The target was a DUF7736 domain-containing protein from Alphaproteobacteria, possibly one domain of a longer chain. Its binding site was a largely hydrophobic surface built from helices and neighbouring loops, with charged residues around the rim.

Target sequence: MDRLTTEQAAIIGAFTGIACGPFSDIHKLAEQRLGRPIWTHEFAIEGVIVQLREAVREDFLAICATPAPEGDGA

The starting point was an 84-residue minibinder: MSKKEKKKKIKKSFKKAFKEQGLEFNEDKFEIDEEDLEGLSDKDVDKLAKGFGKALAEAAKVKKMSISITDKQFKRLLKAFKAN

Predicted complex (target, then binder):
């Protein structure tokens, strides 16, 4: 991945809680990943925040981290 | 802080966050383009260093994976931070 998409920026913001990109992008992502309409005030609800973080964790790692080579070169 | 000091601080914070989670952090693969750090305040650097480091370590801990972070990957974090 050599360019950052709006979805990728939203994934980073959703998982980290750091203001990364417009909130509207994070909101759209949350509705897509949780499969339901989500009201803005729900983002203050810890249970919803936890659900969102879990839904995007793997995508977040895929964007911002590479699995280290396993020690199979022994 | 100079760009070099900002880079060192970020790497140190990431290493610390991963160590606190009991994870390996491949510092040799963690490349930071110093030009991307220009224009960030010291507070922004601290926020990035601690916030991204903890988030990455926590994400990796749940998956029990060793990770490295390339220059391109860190640029994605920075671009997301700056693009707001």
């Amino acid at each position: 991945m050599d360019r950052l998409t709006t979805e990728q920026a939203a994934i980073i913001g959703a998982f980290t809680g750091i203001a990364c990109g417009p909130f509207s992008d994070i909101h759209k992502l949350a509705e897509q990943r949780l499969g339901r309409p989500i009201w803005t005030h729900e983002f203050a609800i810890e249970g919803v925040i936890v659900q969102l973080r879990e839904a995007v964790r793997e995508d977040f790692l895929a964007i911002c981290a590479t699995p280290a080579p396993e020690g199979d070169g022994a | 802080m100079s760009k070099k000091e900002k880079k060192k601080k970020i790497k140190k914070s990431f290493k610390k966050a991963f160590k606190e989670q009991g994870l390996e952090f491949n510092e040799d693969k963690f490349e930071i383009d110093e030009e991307d750090l220009e224009g960030l305040s010291d507070k922004d650097v601290d926020k990035l260093a601690k916030g991204f480091g903890k988030a990455l370590a926590e994400a990796a801990k749940v998956k029990k994976m060793s990770i490295s972070i390339t220059d391109k990957q860190f640029k994605r974090l920075l671009k997301a931070f700056k693009a707001n």

The binder laid its second and third helices against the target's Ile12, Phe15, Ile18, Phe60, Leu61 and Cys64. Every structure and every verdict on binding here was computed, not measured. Each design was built on the current lead, the best binder up to that point, and compared with it. Mutated residues always belong to the binder, and the partners they touch belong to the target.

The first design was Ala55Gly, in helix 2, where the alanine rested against Phe15 and Thr16. Taken alone, this variant was predicted to bind less tightly than the current lead. It had no reliable docked structure. Glycine removes a methyl group and makes a helix floppier, and either could have mattered.

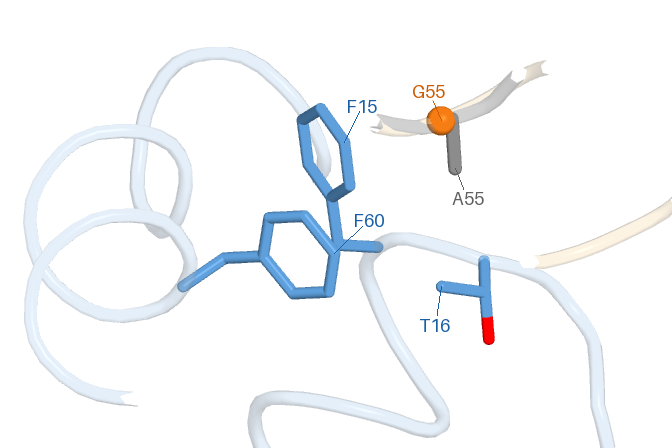
Ala55Gly beside the target's Phe15, Thr16 and Phe60, with the old side chain gray, the new one orange and target residues blue. The close-ups each come from a single predicted structure, whose polar contacts are dashed; some don't hold up in repeat predictions, and the text doesn't count them.

One helical turn along, Ala59Val replaced an alanine nestled among Phe15, Phe60 and Leu61. Introduced into this binder, it was a setback for modelled binding. The complex could not be placed with confidence, but a branched side chain may have been too bulky here.

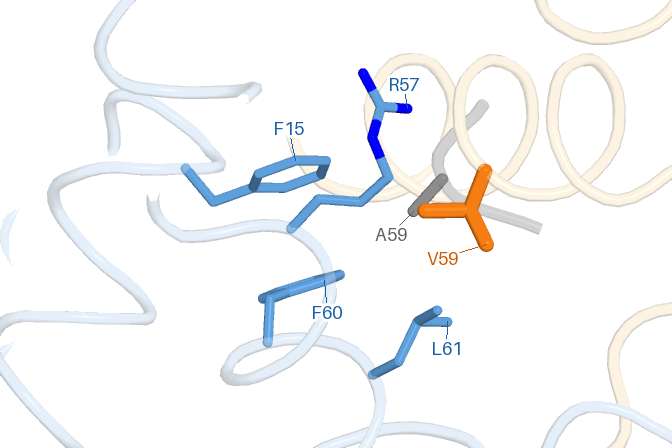
Ala59Val with the target's Phe15, Arg57, Phe60 and Leu61.

Next, Ala55Gly was paired with Lys72Arg, combining the position facing Phe15 and Thr16 with a helix 3 lysine that had no regular partner. Predicted affinity went down. The binding geometry was again uncertain, and the glycine's earlier showing made it the likelier cause.

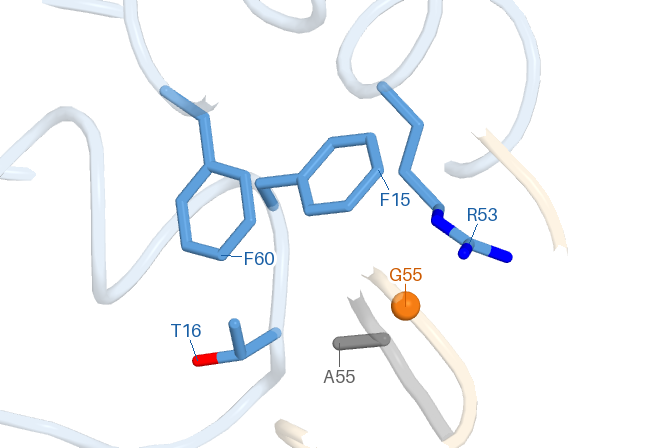
Ala55Gly near the target's Phe15, Thr16, Arg53 and Phe60.

Ser66Tyr and Arg76Ile came together. Ser66, in a loop, shared a backbone hydrogen bond with Ala68, while Arg76, in helix 3, lay against Met1, Leu4 and Ile63 and hydrogen-bonded to the Ile63 backbone. The models suggested this variant might well bind as tightly as the current lead. Tyrosine kept the backbone bond and reached Glu70, while isoleucine touched only Ile63. Gains and losses may have cancelled.

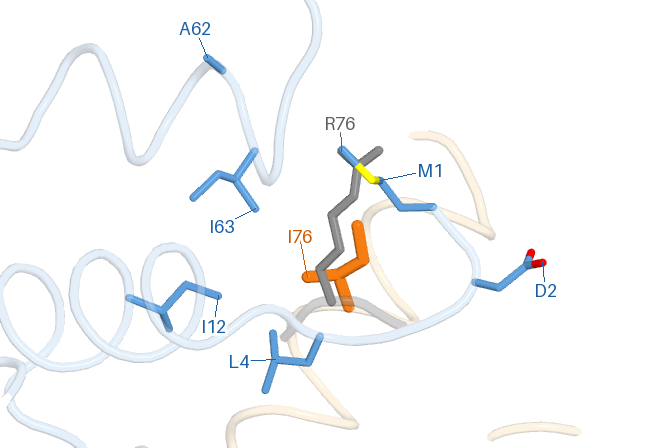
Arg76Ile among target residues including Met1, Leu4 and Ile63.

Another design combined Ala55Gly with Ala59Gln, changing both alanines that leaned on Phe15. The pair was a severe setback for computed binding, and no trustworthy arrangement emerged. Because glycine alone had cost less, the long, polar glutamine probably added a penalty on this hydrophobic patch.

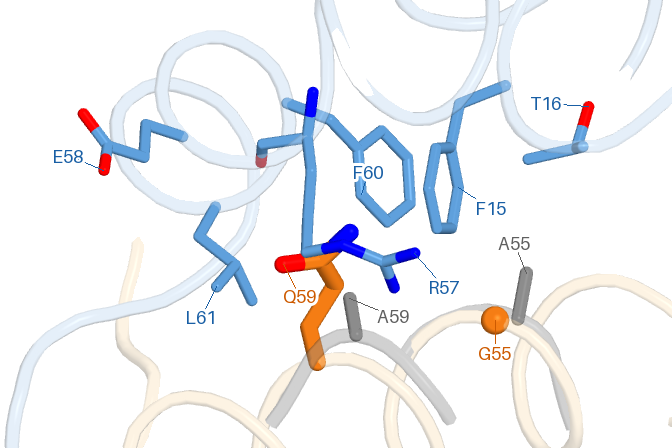
Ala59Gln and Ala55Gly, laid onto the earlier design's pose, near the target's Phe15, Thr16, Phe60 and Leu61.

Lys72Arg was then tested by itself, replacing the unpartnered lysine. Predicted affinity stayed about level. The arginine formed a salt bridge with Asp2, but a charge pair near a chain end may gain little over contact with water.

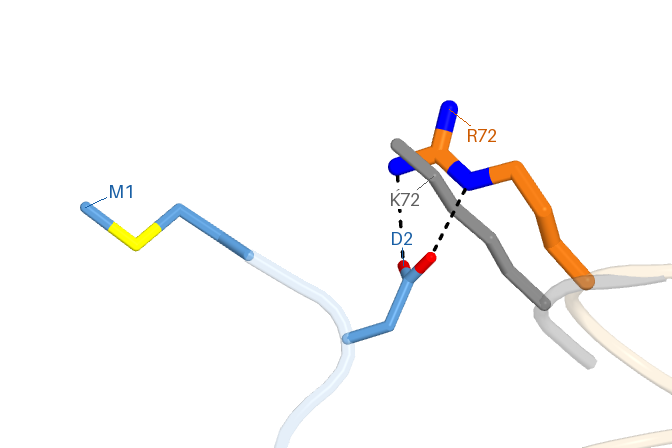
Lys72Arg with the target's Met1 and Asp2.

The next design joined Lys72Arg to Ile69Gln, which replaced a helix 3 isoleucine that only grazed Cys64. This variant was predicted to bind far more tightly and became the current lead, carrying both mutations forward.

Arg72 again paired with Asp2, Gln69 had no lasting partner, and the binder shifted on the target. Its Lys47 and Leu48 now reached Ile18, and its Glu58 gained a salt bridge with Arg57, while Ala55 left Thr16 and Leu56 left Phe60 and Cys64. Since Lys72Arg alone had been neutral, Ile69Gln apparently mattered, by itself or with the arginine, perhaps by letting the helices settle differently.

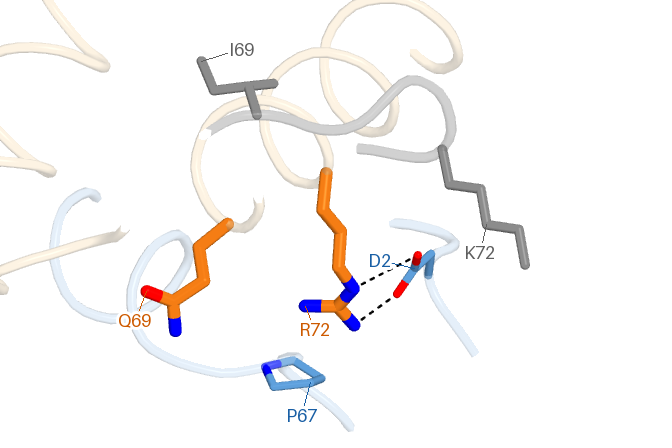
Lys72Arg and Ile69Gln near the target's Asp2 and Pro67, with the old binder laid onto the new pose.

Phe52Leu and Arg72Gln altered a helix 2 ring that covered Thr16, Ile18 and Cys20, along with the arginine paired with Asp2. Together they were a major setback for predicted binding. Leucine no longer reached Cys20, and glutamine lost the salt bridge. Reduced packing, the missing charge or both could have been responsible.

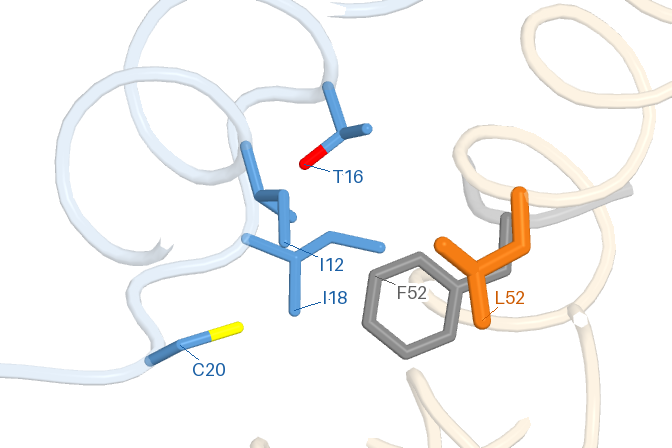
Phe52Leu with the target's Ile12, Thr16, Ile18 and Cys20.

Phe81Tyr added a hydroxyl to a helix 3 ring that rested on Ile18. Computed affinity was essentially unchanged, and the current lead stayed. Tyrosine kept the same contact, suggesting room for a polar tip.

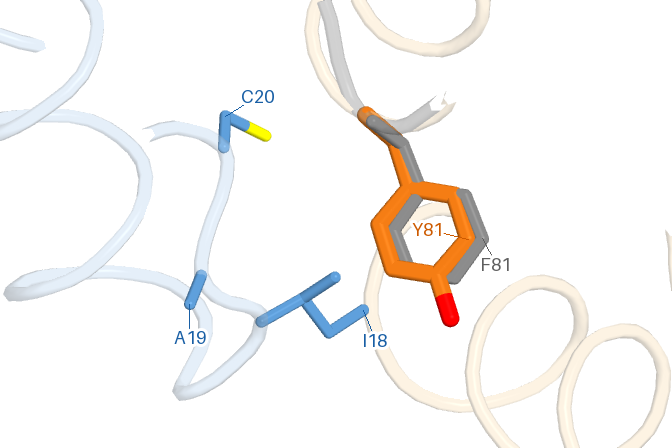
Phe81Tyr beside the target's Ile18, Ala19 and Cys20.

Ala55Ser revisited an alanine that now sat against Phe15 and Phe60. Taken alone, the variant was expected to bind less tightly than the current lead. Serine touched both rings but found no hydrogen bond with the target. Together with the glycine result, this suggested a preference for a small, nonpolar residue that supports the helix.

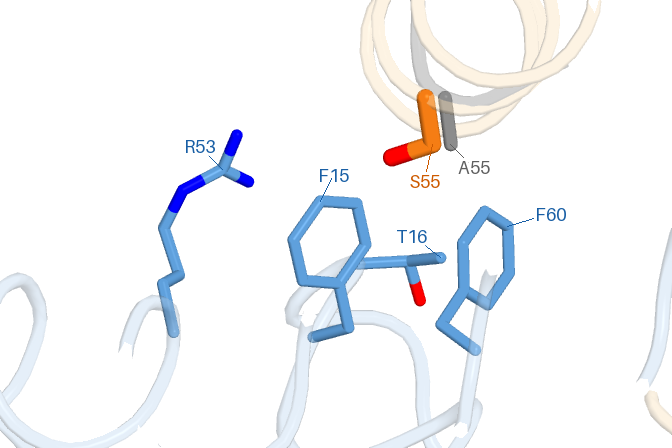
Ala55Ser with the target's Phe15, Thr16, Arg53 and Phe60.

Gln73Gly and Arg76Asp both fell in helix 3. Gln73 touched Cys64 and hydrogen-bonded to its backbone, while Arg76 bonded to the backbones of Asp2 and Ile63. The combination was a heavy blow to modelled binding and left the docking unresolved. Glycine may have loosened the helix, and aspartate may have repelled Asp2, but their effects could not be separated.

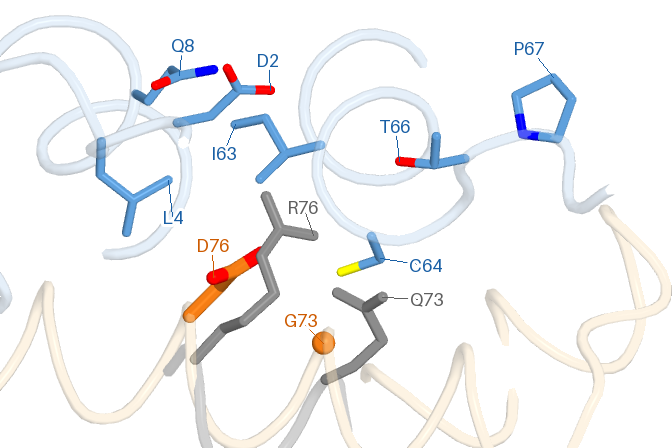
Arg76Asp and Gln73Gly near target residues including Asp2, Ile63 and Cys64.

Arg76Leu changed only the arginine that bonded to Asp2 and Ile63. Predicted affinity fell sharply. Leucine touched Leu4, but its side chain could make no hydrogen bonds. Isoleucine had been tolerated here alongside Ser66Tyr, so the arginine may have become more important once the binder shifted.

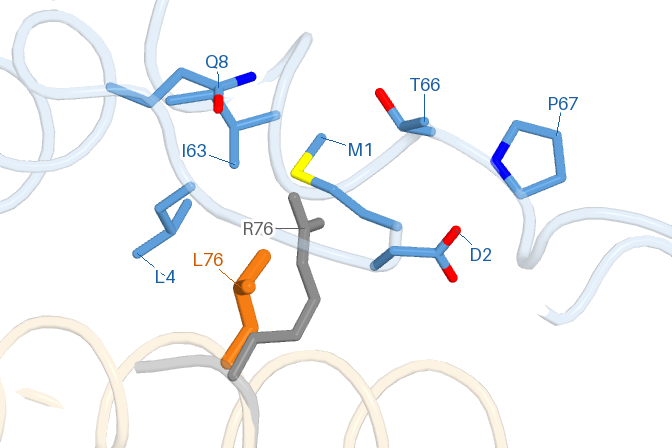
Arg76Leu among target residues including Asp2, Leu4, Gln8 and Ile63.

Phe52Glu and Asn84Phe replaced the ring over Thr16, Ile18 and Cys20 and the terminal asparagine, which hydrogen-bonded to the backbones of Ala19 and Gly21. This variant was predicted to bind far less tightly than the current lead. With no dependable structure, the cause remained open: a charge on a greasy surface and the loss of the asparagine's bonds were both plausible.

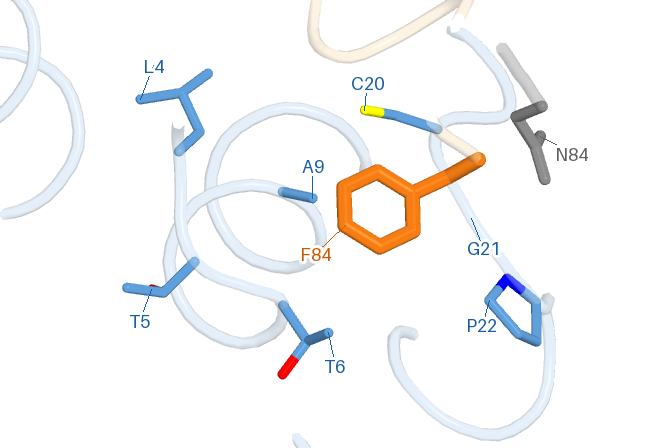
Asn84Phe near target residues including Cys20, Gly21 and Pro22.

Leu77Met changed a helix 3 leucine that lay against Ile12. Introduced into this binder, it was a large improvement for predicted binding, and the design became the current lead.

Methionine touched both Ile12 and Phe60. Nearby, the binder's Arg72 gained a hydrogen bond to the Pro67 backbone, and its Arg76 traded the Ile63 bond for one with Gln8 while also touching Leu4. Leucine had reached Phe60 in some weaker designs, so that contact alone was not the explanation. The flexible, unbranched methionine may have fitted in a way that also positioned the arginines better.

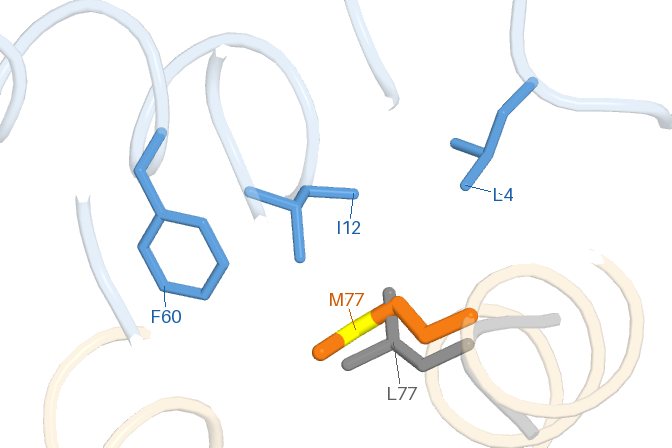
Leu77Met with the target's Leu4, Ile12 and Phe60.

Glu58Asn and Met77Leu then changed the helix 2 glutamate that bridged Arg53 and Arg57 and the methionine lying on Ile12 and Phe60. Computed affinity dropped steeply. Asparagine offered only a hydrogen bond to Arg57. Leucine kept both hydrophobic partners, but the binder's Arg72 lost its salt bridge and backbone bonds. Undoing the methionine probably contributed, leaving the asparagine's share unclear.

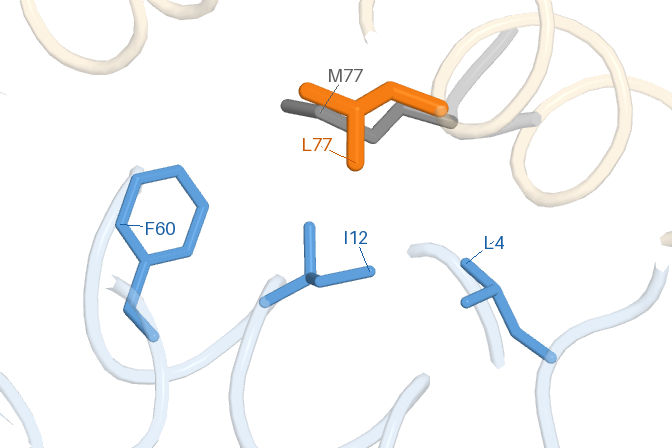
Met77Leu with the target's Leu4, Ile12 and Phe60.

Lys47Glu and Glu58Arg reversed two charges in helix 2, at the lysine leaning on Ile18 and the glutamate held by Arg53 and Arg57. The variant was expected to bind much more weakly than the current lead, and its placement was uncertain. An arginine facing two target arginines would plausibly be repelled, though neither mutation was tested separately.

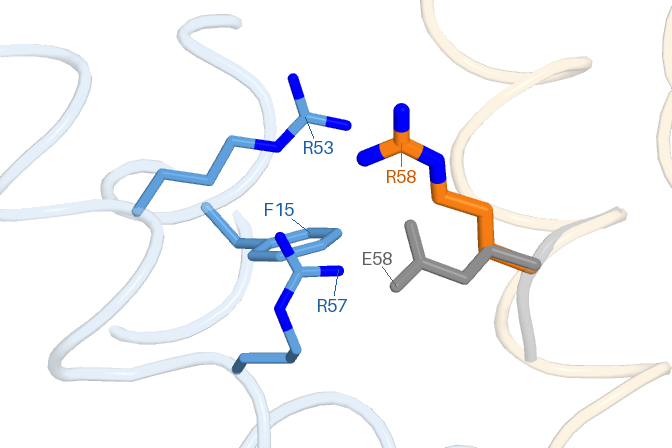
Glu58Arg, laid onto the earlier design's pose, near the target's Phe15, Arg53 and Arg57.

Ala59Asn replaced an alanine that by now rested on Cys64. It was a large setback for modelled binding. Asparagine touched Phe15, Phe60 and Leu61 and hydrogen-bonded to Arg57, but the binder's Lys47 and Leu48 lost Ile18, and its Lys63 lost Ala65. As with valine and glutamine, extra bulk may have kept helix 2 from seating properly.

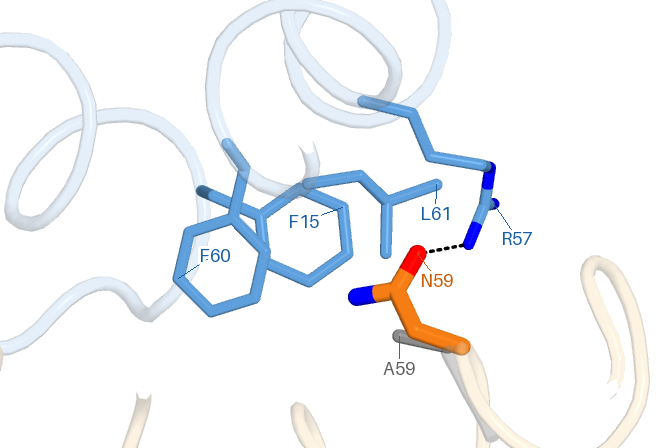
Ala59Asn near the target's Phe15, Arg57, Phe60 and Leu61, with the old binder laid onto the new pose.

Val62Ser changed a helix 2 valine that sat against Leu61. Predicted affinity went far down. Serine still touched Leu61, but the binder lost distant contacts with Ile18, Gln8 and Cys20. A smaller, polar side chain probably covered the leucine less well, although that did not readily explain the remote losses.

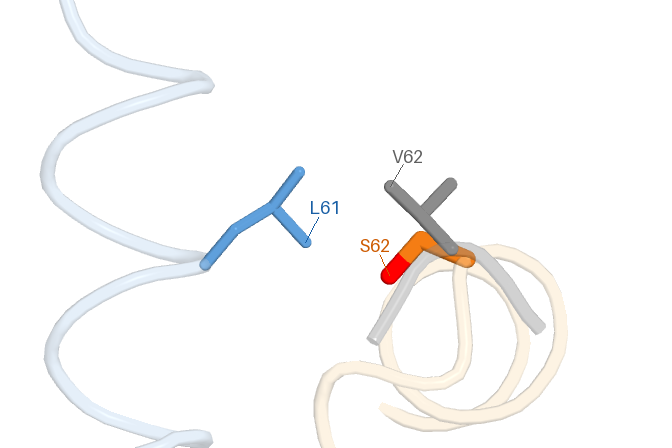
Val62Ser beside the target's Leu61.

The best design overall carried Ile69Gln, Lys72Arg and Leu77Met. It had a confidently modelled interface and was predicted to bind far better than the starting binder.

Its sequence was: MSKKEKKKKIKKSFKKAFKEQGLEFNEDKFEIDEEDLEGLSDKDVDKLAKGFGKALAEAAKVKKMSISQTDRQFKRMLKAFKAN

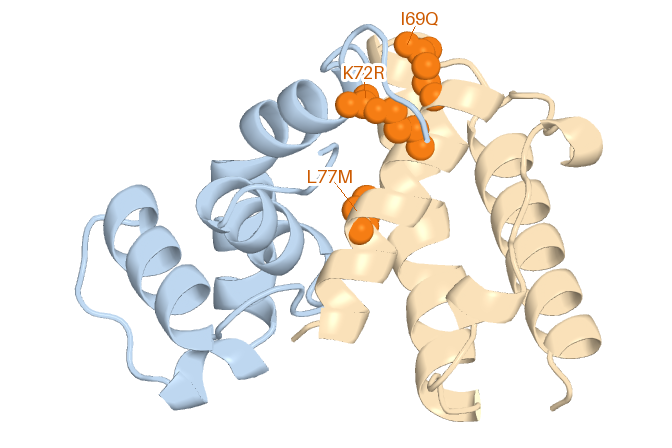
The whole final complex, with the target pale blue, the binder pale orange and side chains that differ from the start as orange spheres.

For this target, the predictions favored a close hydrophobic fit at the centre. Binder positions 55 and 59 did best as alanine, near the target's Phe15, Phe60 and Cys64, with Val62 covering Leu61 and a flexible Met77 spanning Ile12 and Phe60. Position 81 accepted either phenylalanine or tyrosine against Ile18. Phe52 over Thr16, Ile18 and Cys20 also looked worth keeping, though it was only changed alongside other mutations.

At the rim, they favored complementary charge and hydrogen bonding: Arg76 toward the target's Asp2 and Gln8, and Arg72 toward Asp2 in combination with Gln69. Evidence from paired mutations also supported Glu58 facing Arg53 and Arg57, and Gln73 and Asn84 along the target's backbone. The changes to avoid were glycine or serine at 55, larger residues at 59, serine at 62, the loss of Arg76 from the final arrangement and, probably, any charge placed opposite a like charge on the target.